The target is a bacterial SinR family protein.

Target sequence: MATYLITYDLNRPGQNYNDLFEAIKKIGIWWHCLDSTWIVKSNLTAAQVRDSLTPAIDNNDSLLVVVLSGVGAWTGLDDDCSSWLKNNL

Starting nanobody sequence: QVQLQESGGGLVQPGGSLRLSCAASGFRFRGSSMSWVRQAPGEGREWVSSIYISHGFTYYADSVKGRFTIARDNVKNTLYLLMDSLKSDDTAVYYCAKEPPSGSRSSRLAYWGQGTQVTVSS

Predicted structure:
């Protein structure tokens, strides 16, 4: 099981991106405490994660999926968000 | 601790308008997905509208599309529901709700306010 950072630029104001957000949640264990950034845990490859999300975005949007090493630092997150990172990153 | 307090409900005639407010505290407002859900007497809860606070992306149930507007104020940490062209079918207790910051393969609204009554009647 790998830990991925998913981040995006969504460029259609007023467009319904609910399908994207629901698709991200269906990948596995998920964390969303930043504006355009999610962390997920999944047995899928990074390419498979990207491909599962591509139907929910269009060609004006950008999407990046990268694997995380488990080392990180953060500030400005509330206790629930921070505790998840401590336990799952 | 997550706290959500709705206000702004009341009695209004058909065709009228109301603005509901939800004061939020105890969590990072900008990182949240928040919703309005309503419950009419003797009915289950019906999702009305949602917003991802950071992006401002909104979506609506078909029954309210074009009449209701969800909005937020990131300075006041307040969620709004602007209701226009109200009908008797809109009579319900309206709840503000928040998705948790993490989950597994699905989402559920985990944090709820106490509700504000909206009554549309002549």
């Amino acid at each position: 099981m790998a830990t991925y950072l998913i981040t995006y630029d969504l460029n259609r104001p007023g467009q319904n991106y609910n399908d994207l957000f629901e698709a991200i949640k269906k990948i596995g264990i998920w964390w969303h405490c930043l504006d355009s950034t999610w962390i997920v845990k999944s047995n899928l490859t990074a390419a498979q994660v990207r491909d599962s999300l591509t139907p929910a975005i269009d060609n004006n949007d950008s999407l990046l999926v990268v694997v995380l090493s488990g080392v990180g630092a953060w500030t400005g997150l509330d206790d629930d968000c921070s505790s998840w990172l401590k336990n799952n990153l | 601790q997550v706290q959500l307090q709705e206000s702004g409900g009341g009695l209004v005639q058909p065709g009228g308008s109301l603005r509901l407010s939800c004061a939020a505290s105890g969590f990072r407002f900008r990182g949240s997905s928040m919703s309005w859900v309503r419950q009419a007497p003797g009915e289950g809860r019906e999702w009305v509208s949602s917003i991802y606070i950071s992006h401002g992306f909104t979506y609506y149930a078909d029954s309210v599309k074009g009449r209701f507007t969800i909005a937020r104020d990131n300075v006041k940490n307040t969620l709004y529901l602007l209701m226009d062209s109200l009908k008797s079918d809109d009579t319900a207790v309206y709840y503000c709700a928040k998705e948790p910051p993490s989950g597994s393969r699905s989402s559920r609204l985990a944090y709820w306010g106490q509700g504000t009554q909206v009554t549309v009647s002549s």

The structures and binding effects described here all come from computational prediction, and none has been measured.

The first design pairs Gly31Pro in the binder's CDR1 with Ser102Tyr in CDR3. Gly31 only grazes target His32 and Cys33, while Ser102 rests against target Trp31 and Trp84. Together the substitutions are predicted to improve binding, and this design becomes the template for further changes. Pro31 packs against target Cys33 and Leu34, and Tyr102 keeps the tryptophan contacts while reaching target Asp80. Added packing or a stiffer CDR1 could account for the gain, but neither substitution can be credited alone.

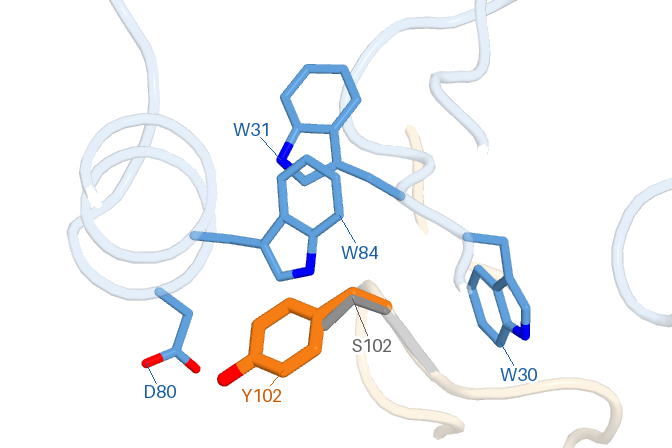
Ser102Tyr beside target Trp30, Trp31, Asp80 and Trp84, with the old side chain gray, the new one orange and target residues blue. Each close-up shows one of several predicted models, with close polar atoms joined by dashes; the text counts only contacts that most of the models share.

Ser106Asp changes a CDR3 residue whose backbone hydrogen-bonds to target Trp30. Predicted affinity stays about the same, so the template stands. Asp106 finds no lasting partner, and neighbouring binder Arg105 shifts its packing from target Gly28 to Lys26. The loop seems able to absorb this small rearrangement.

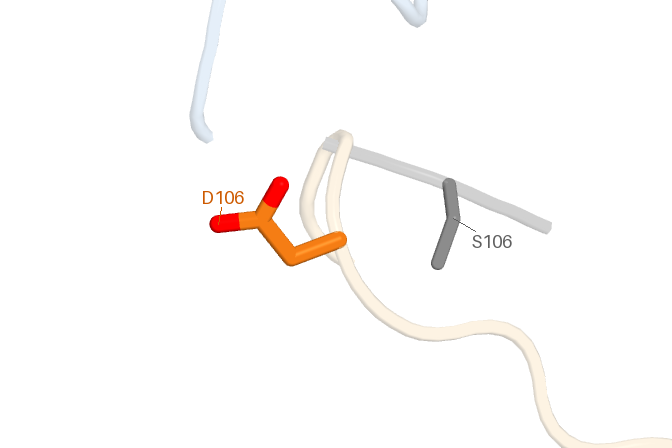
Ser106Asp, with the old binder laid onto the new pose and no target residue close enough to draw.

Also in CDR3, Pro100Tyr replaces a proline that just brushes target Trp30. This is expected to help, and the tyrosine joins the template. Tyr100 itself makes only glancing contact with target Trp30 and Asp80, although in CDR2, His55 now meets target Phe21 and Phe57 meets target Asn16. The local contacts hardly explain the gain; removing proline's backbone constraint may let the binder settle differently.

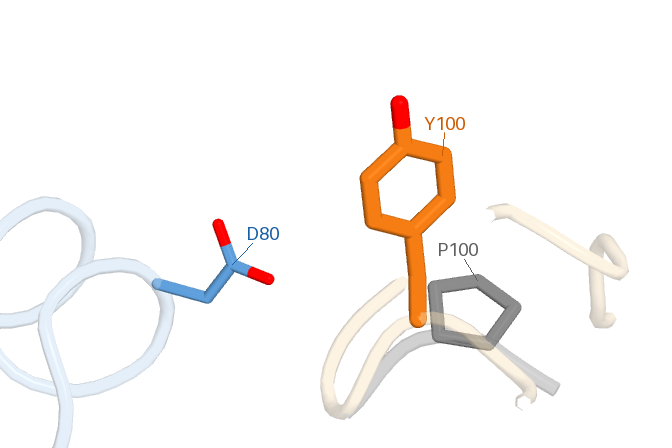
Pro100Tyr, shown with target Asp80.

Ser104Phe puts an aromatic ring at a CDR3 position that skims target Gly28, Ile29 and Trp30. Binding is predicted to be essentially unchanged, and the template keeps its serine. The ring lies against target Gly28 and Ile29, but binder Arg105 loses its hydrogen bond to the backbone of target Ile27, so the effects may cancel.

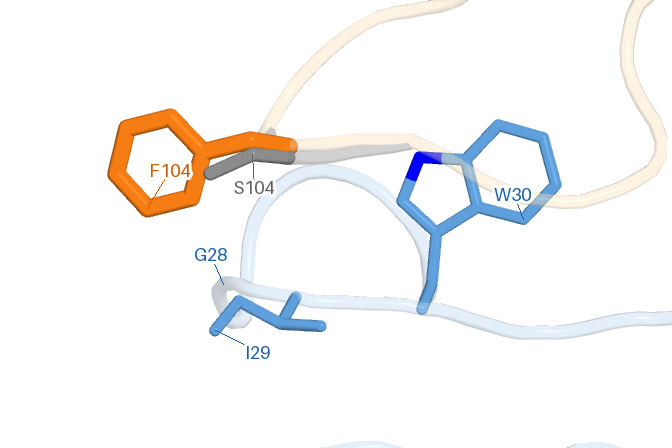
Ser104Phe alongside target Gly28, Ile29 and Trp30.

The next design combines Tyr52Phe with Ser104Thr. In CDR2, Tyr52 packs against target Phe21 and hydrogen-bonds to target Lys25, whereas Ser104 sits loosely by target Gly28 through Trp30. Predicted affinity decreases, and neither substitution is kept. Phe52 touches target Phe21 and His32 but has no hydroxyl to offer the lysine. Thr104 remains loosely engaged, and binder Arg105 again lets go of target Ile27. Lost hydrogen bonding is a plausible cause, though either site could be responsible.

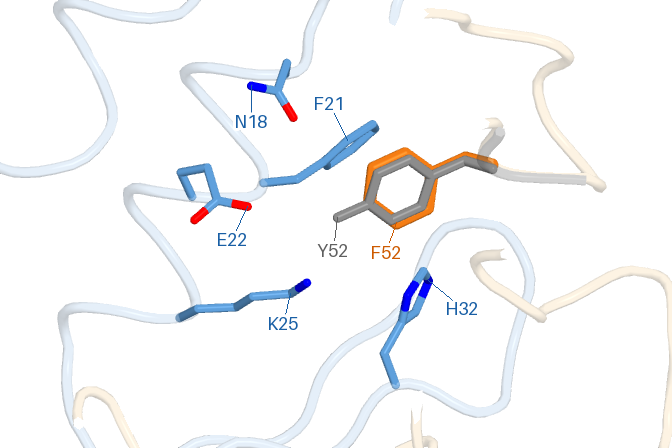
Tyr52Phe among target Asn18, Phe21, Glu22, Lys25 and His32.

Tyr59Asn shortens a CDR2 side chain that leans on target Asn18, and Ser107Thr adds a methyl group to a CDR3 residue hydrogen-bonded to target Lys25. The pair is expected to make little difference, leaving the template as it is. Thr107 preserves the bond, Asn59 scarcely reaches target Asn18, and binder Tyr52 gains a hydrogen bond to target Glu22. The ring at position 59 looks dispensable in this setting.

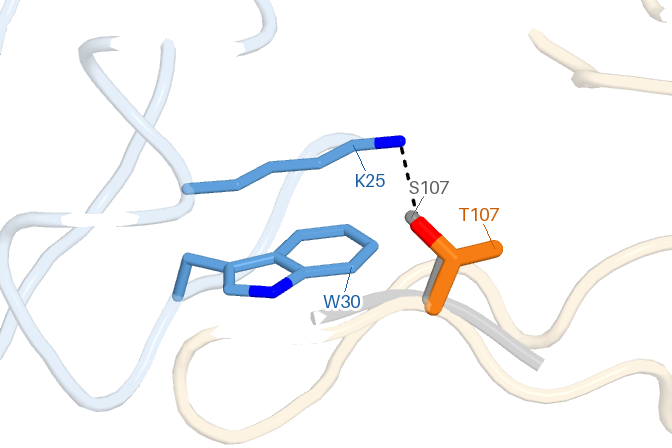
Ser107Thr next to target Lys25 and Trp30.

Tyr100Lys and Ser104Leu both alter lightly engaged CDR3 residues, the former near target Trp30 and Asp80 and the latter near target Gly28 through Trp30. Predicted affinity holds level, and the template is retained. Lys100 forms a salt bridge with target Asp80, and Leu104 settles against target Gly28 and Ile29. These contacts may earn little because they are peripheral: an exposed salt bridge often just repays the cost of displacing water from its charges.

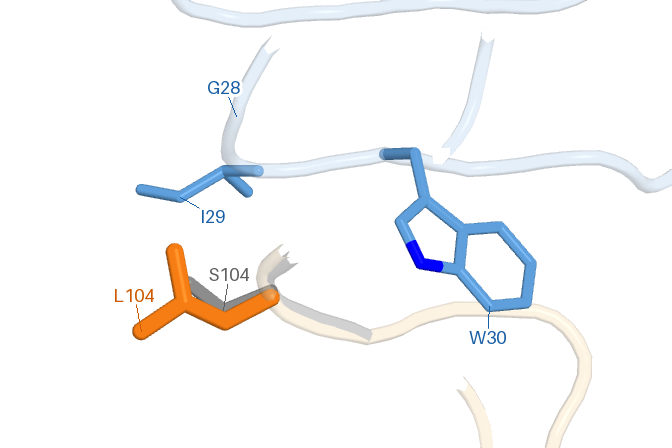
Ser104Leu with target Gly28, Ile29 and Trp30.

Arg28Ser comes together with Ser104Gly, which removes the small side chain near target Ile29. From CDR1, Arg28 hydrogen-bonds to the backbones of target Cys33 and Gly76, lies along target Leu77, and uses its own backbone to bond with target Asp78. The combination is predicted to impair binding and is set aside. Ser28 keeps only the bond to the aspartate, while Gly104 gains a backbone bond to target Trp30. Losing the arginine's contacts probably matters, though glycine could also loosen CDR3.

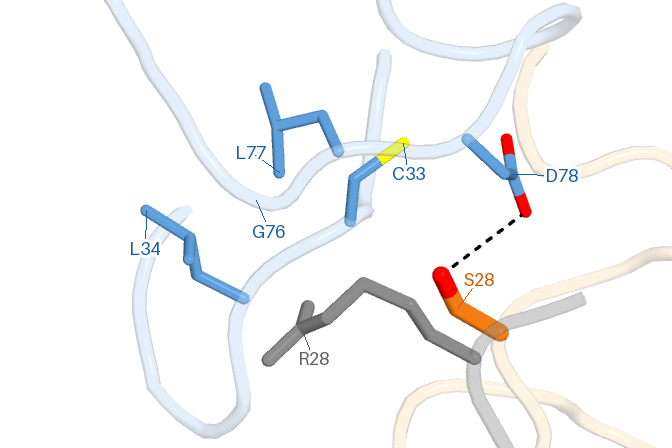
Arg28Ser near target Cys33, Leu34, Gly76, Leu77 and Asp78.

Phe27Arg and Phe57Gln exchange aromatic rings for polar side chains. Phe27 in CDR1 lightly touches target Asp78, and Phe57 in CDR2 nestles against target Asn16, Tyr17 and Phe21. These changes are expected to hurt, so both phenylalanines stay. Arg27 has no stable target contact, Gln57 merely skirts the surface around target Tyr17, and binder Arg28 loses target Gly76 and Leu77. Glutamine is probably a poor match for the aromatic patch, and the disturbance in CDR1 may add to the cost.

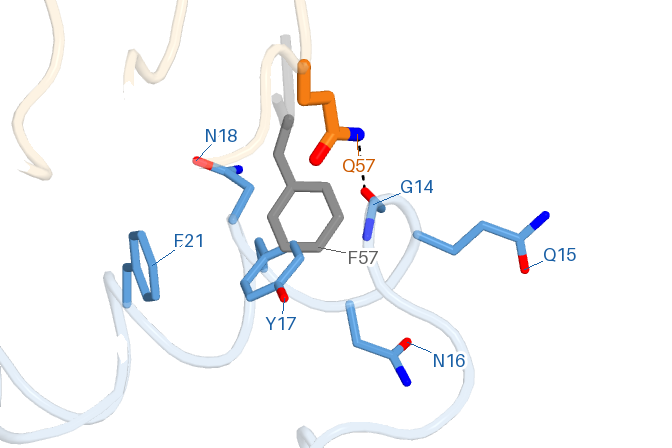
Phe57Gln with target Gly14, Gln15, Asn16, Tyr17, Asn18 and Phe21.

Within CDR3, Pro101Lys is paired with Arg105Tyr. Pro101 bonds backbone to backbone with target His32 and packs against target Cys33, Asp80 and Cys81; Arg105 hydrogen-bonds along the target backbone from Lys25 to Gly28. Predicted affinity decreases sharply, and the design is dropped. Lys101 keeps the backbone bond and gains a salt bridge to target Asp78, but no longer packs against target Asp80. Tyr105 holds only the backbone link to target Gly28. Arginine likely suits the exposed carbonyls at this helix end far better than tyrosine, though losing proline's rigidity could matter too.

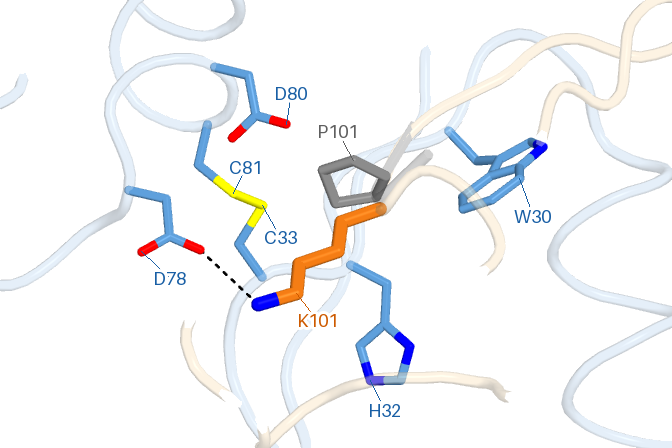
Pro101Lys among target Trp30, His32, Cys33, Asp78, Asp80 and Cys81.

Gly103Glu adds a charged side chain where the CDR3 backbone pairs with that of target Trp30. On its own, it is predicted to diminish binding greatly, and glycine remains in the template. Glu103 preserves the pairing and even packs against the tryptophan, yet binder Arg105 loses its hydrogen bonds to target Lys25, Lys26 and Ile27. Glycine's small size or backbone freedom seems to permit the loop shape that positions the arginine.

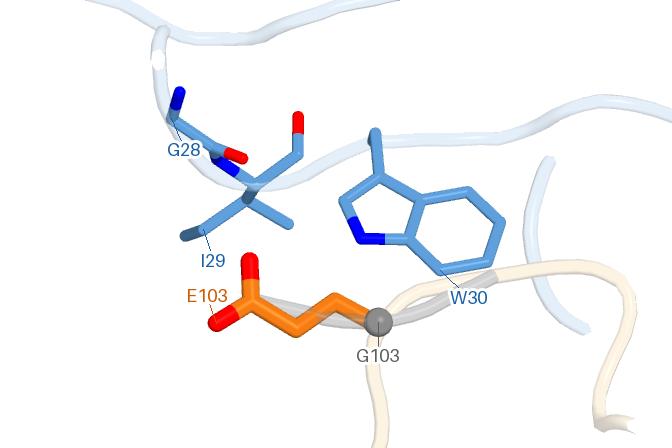
Gly103Glu beside target Gly28, Ile29 and Trp30.

In CDR2, Tyr52Thr accompanies His55Arg. Both original rings contact target Phe21, with Tyr52 also bonding to target Lys25 and His55 to the backbone of target Asp35. The pair is expected to hurt badly and is not carried forward. Thr52 still touches the phenylalanine but misses the lysine, and Arg55 makes no persistent contact. In CDR1, Arg30 loses its salt bridge to target Asp35, and Pro31 comes away from target Cys33 and Leu34. One or both rings may therefore help seat the adjacent loop.

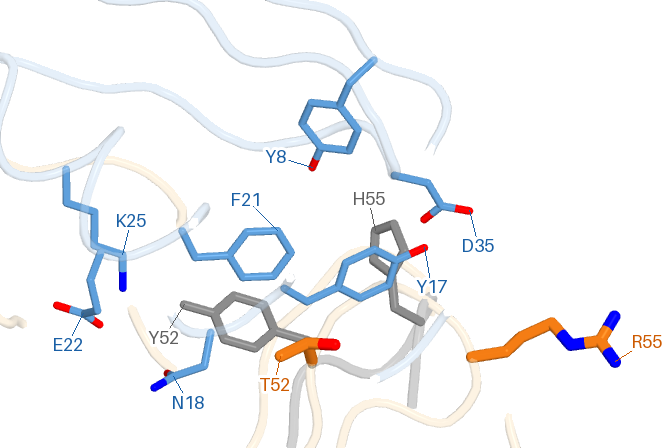
Tyr52Thr and His55Arg with target Tyr8, Tyr17, Asn18, Phe21, Glu22, Lys25 and Asp35.

Another design joins Phe57Asn to Ser106Trp. Phe57 covers target Asn16, Tyr17 and Phe21, and the Ser106 backbone bonds to target Trp30. The substitutions are predicted to impair binding, so the template is unchanged. Asn57 trades the ring's packing for a hydrogen bond to the backbone of target Gln15, while Trp106 finds no firm hold. Since Ser106Asp shed the same bond to the tryptophan without evident cost, suspicion falls on position 57, although the bulk of Trp106 could contribute.

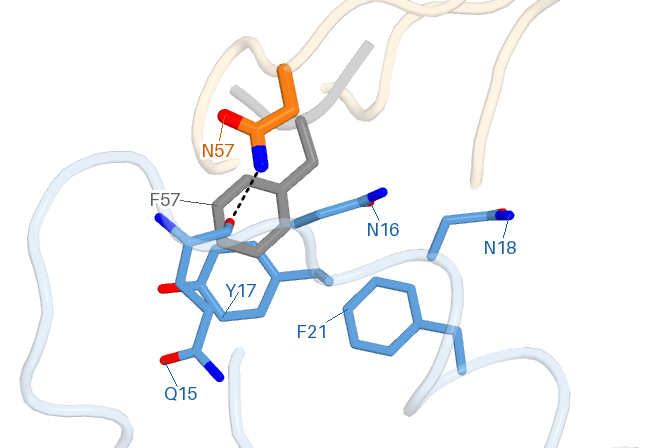
Phe57Asn near target Gln15, Asn16, Tyr17, Asn18 and Phe21.

Tyr52Glu is combined with Tyr102Ser, a return to the starting residue. Tyr52 engages target Phe21 and Lys25, while Tyr102 lies across target Trp31, Asp80 and Trp84. Here predicted affinity decreases, and the template keeps both tyrosines. Glu52 touches target Phe21 but, despite its charge, forms no salt bridge with the lysine; Ser102 contacts only target Trp84. Binder His55 also loses target Phe21 and Asp35, suggesting an unsettled CDR2, though this design cannot separate that from reduced CDR3 packing.

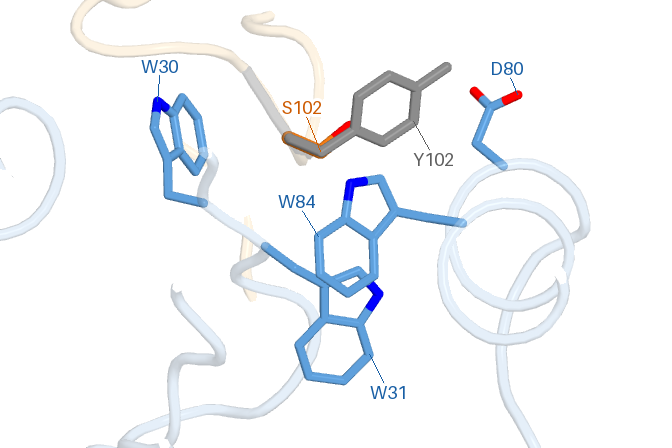
Tyr102Ser with target Trp30, Trp31, Asp80 and Trp84.

Tyr102Ser appears again, now with Arg28Asn. Arg28 spans target Cys33, Gly76, Leu77 and Asp78, and Tyr102 rests on target Trp31, Asp80 and Trp84. This pairing is predicted to boost binding and becomes the template. Asn28 hydrogen-bonds to the backbones of target Gly76 and Asp78, keeps its own backbone bond to that aspartate, and packs against it. Ser102 again touches only target Trp84, but binder Tyr100 now packs against target Asp80. A compact amide seems to fit this target loop well, making bonds that Ser28 lacked, although its contribution is not isolated.

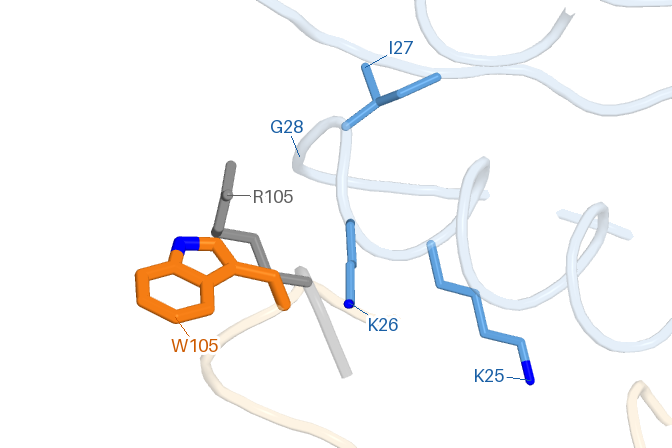
Arg105Trp with target Lys25, Lys26, Ile27 and Gly28.



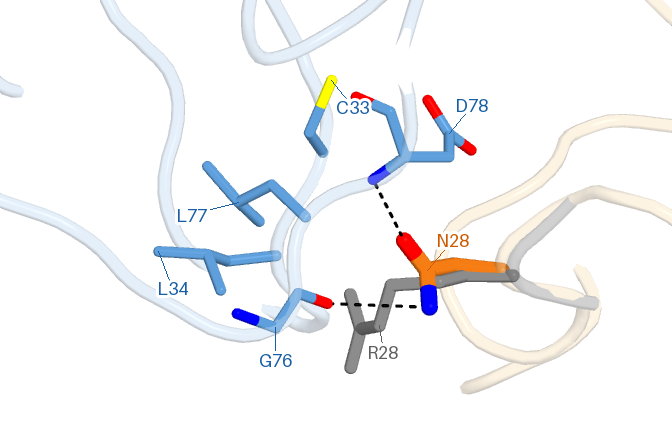
Arg28Asn beside target Cys33, Leu34, Gly76, Leu77 and Asp78.

One design made just before that one, from the template still carrying Arg28 and Tyr102, combines Phe27Lys with Arg105Trp. Phe27 brushes target Asp78, and Arg105 bonds along the target backbone from Lys25 to Gly28. The pair is predicted to impair binding severely, and neither substitution is kept. Lys27 has no lasting partner, and binder Arg28 loses target Gly76 and Leu77. Trp105 leans on target Lys26 but hydrogen-bonds only to target Gly28. An aromatic ring again seems unable to replace the arginine, though CDR1 may share the blame.

On the template with Asn28 and Ser102, Phe27Tyr adds a hydroxyl to the CDR1 ring that grazes target Asp78. Predicted affinity decreases steeply, and phenylalanine stays. Tyr27 touches the aspartate just as lightly, but neighbouring binder Asn28 loses its hydrogen bonds to target Gly76 and Asp78. Binder Arg108 gains a salt bridge to target Glu22 while nearing the like charge of target Lys25. Every replacement of Phe27 coincides with lost contacts at position 28, suggesting that the ring supports the shape of CDR1.

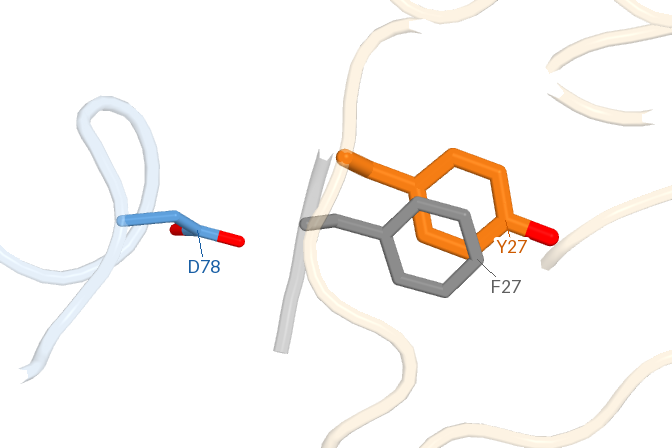
Phe27Tyr, shown with target Asp78.

The best design overall carries Arg28Asn, Gly31Pro and Pro100Tyr. It is predicted to bind far better than the starting nanobody, and its interface is modelled with confidence.

Final sequence: QVQLQESGGGLVQPGGSLRLSCAASGFNFRPSSMSWVRQAPGEGREWVSSIYISHGFTYYADSVKGRFTIARDNVKNTLYLLMDSLKSDDTAVYYCAKEYPSGSRSSRLAYWGQGTQVTVSS

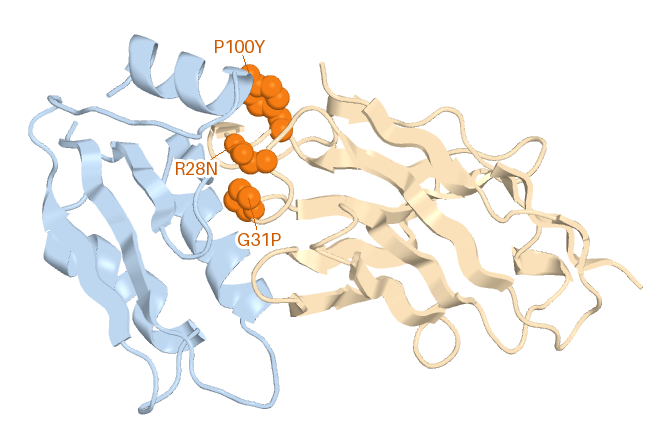
The whole final complex, with the target pale blue, the binder pale orange and side chains that differ from the start as orange spheres.

For this target, the predictions favor a binder that satisfies exposed backbone groups. In CDR3, Pro101 and Gly103 pair with target His32 and Trp30, and Arg105 bonds along target Lys25 through Gly28. In CDR1, they favor Asn28 against target Gly76 and Asp78, Phe27 as its apparent support, and Pro31 against target Cys33 and Leu34. In CDR2, they favor rings: Phe57 on target Tyr17 and Phe21, Tyr52 with its hydroxyl toward target Lys25, and His55 bonding to target Asp35.

Binder position 100 fares better as tyrosine than proline, while positions 59, 102, 104, 106 and 107 accept some variation. The predictions argue against glutamate at 103 and tyrosine at 27 and, from paired substitutions, against basic residues at 27, aromatics at 105 and replacement of the rings at 52, 55 and 57. An added contact is not expected to help if it comes at the expense of the backbone hydrogen bonds around it.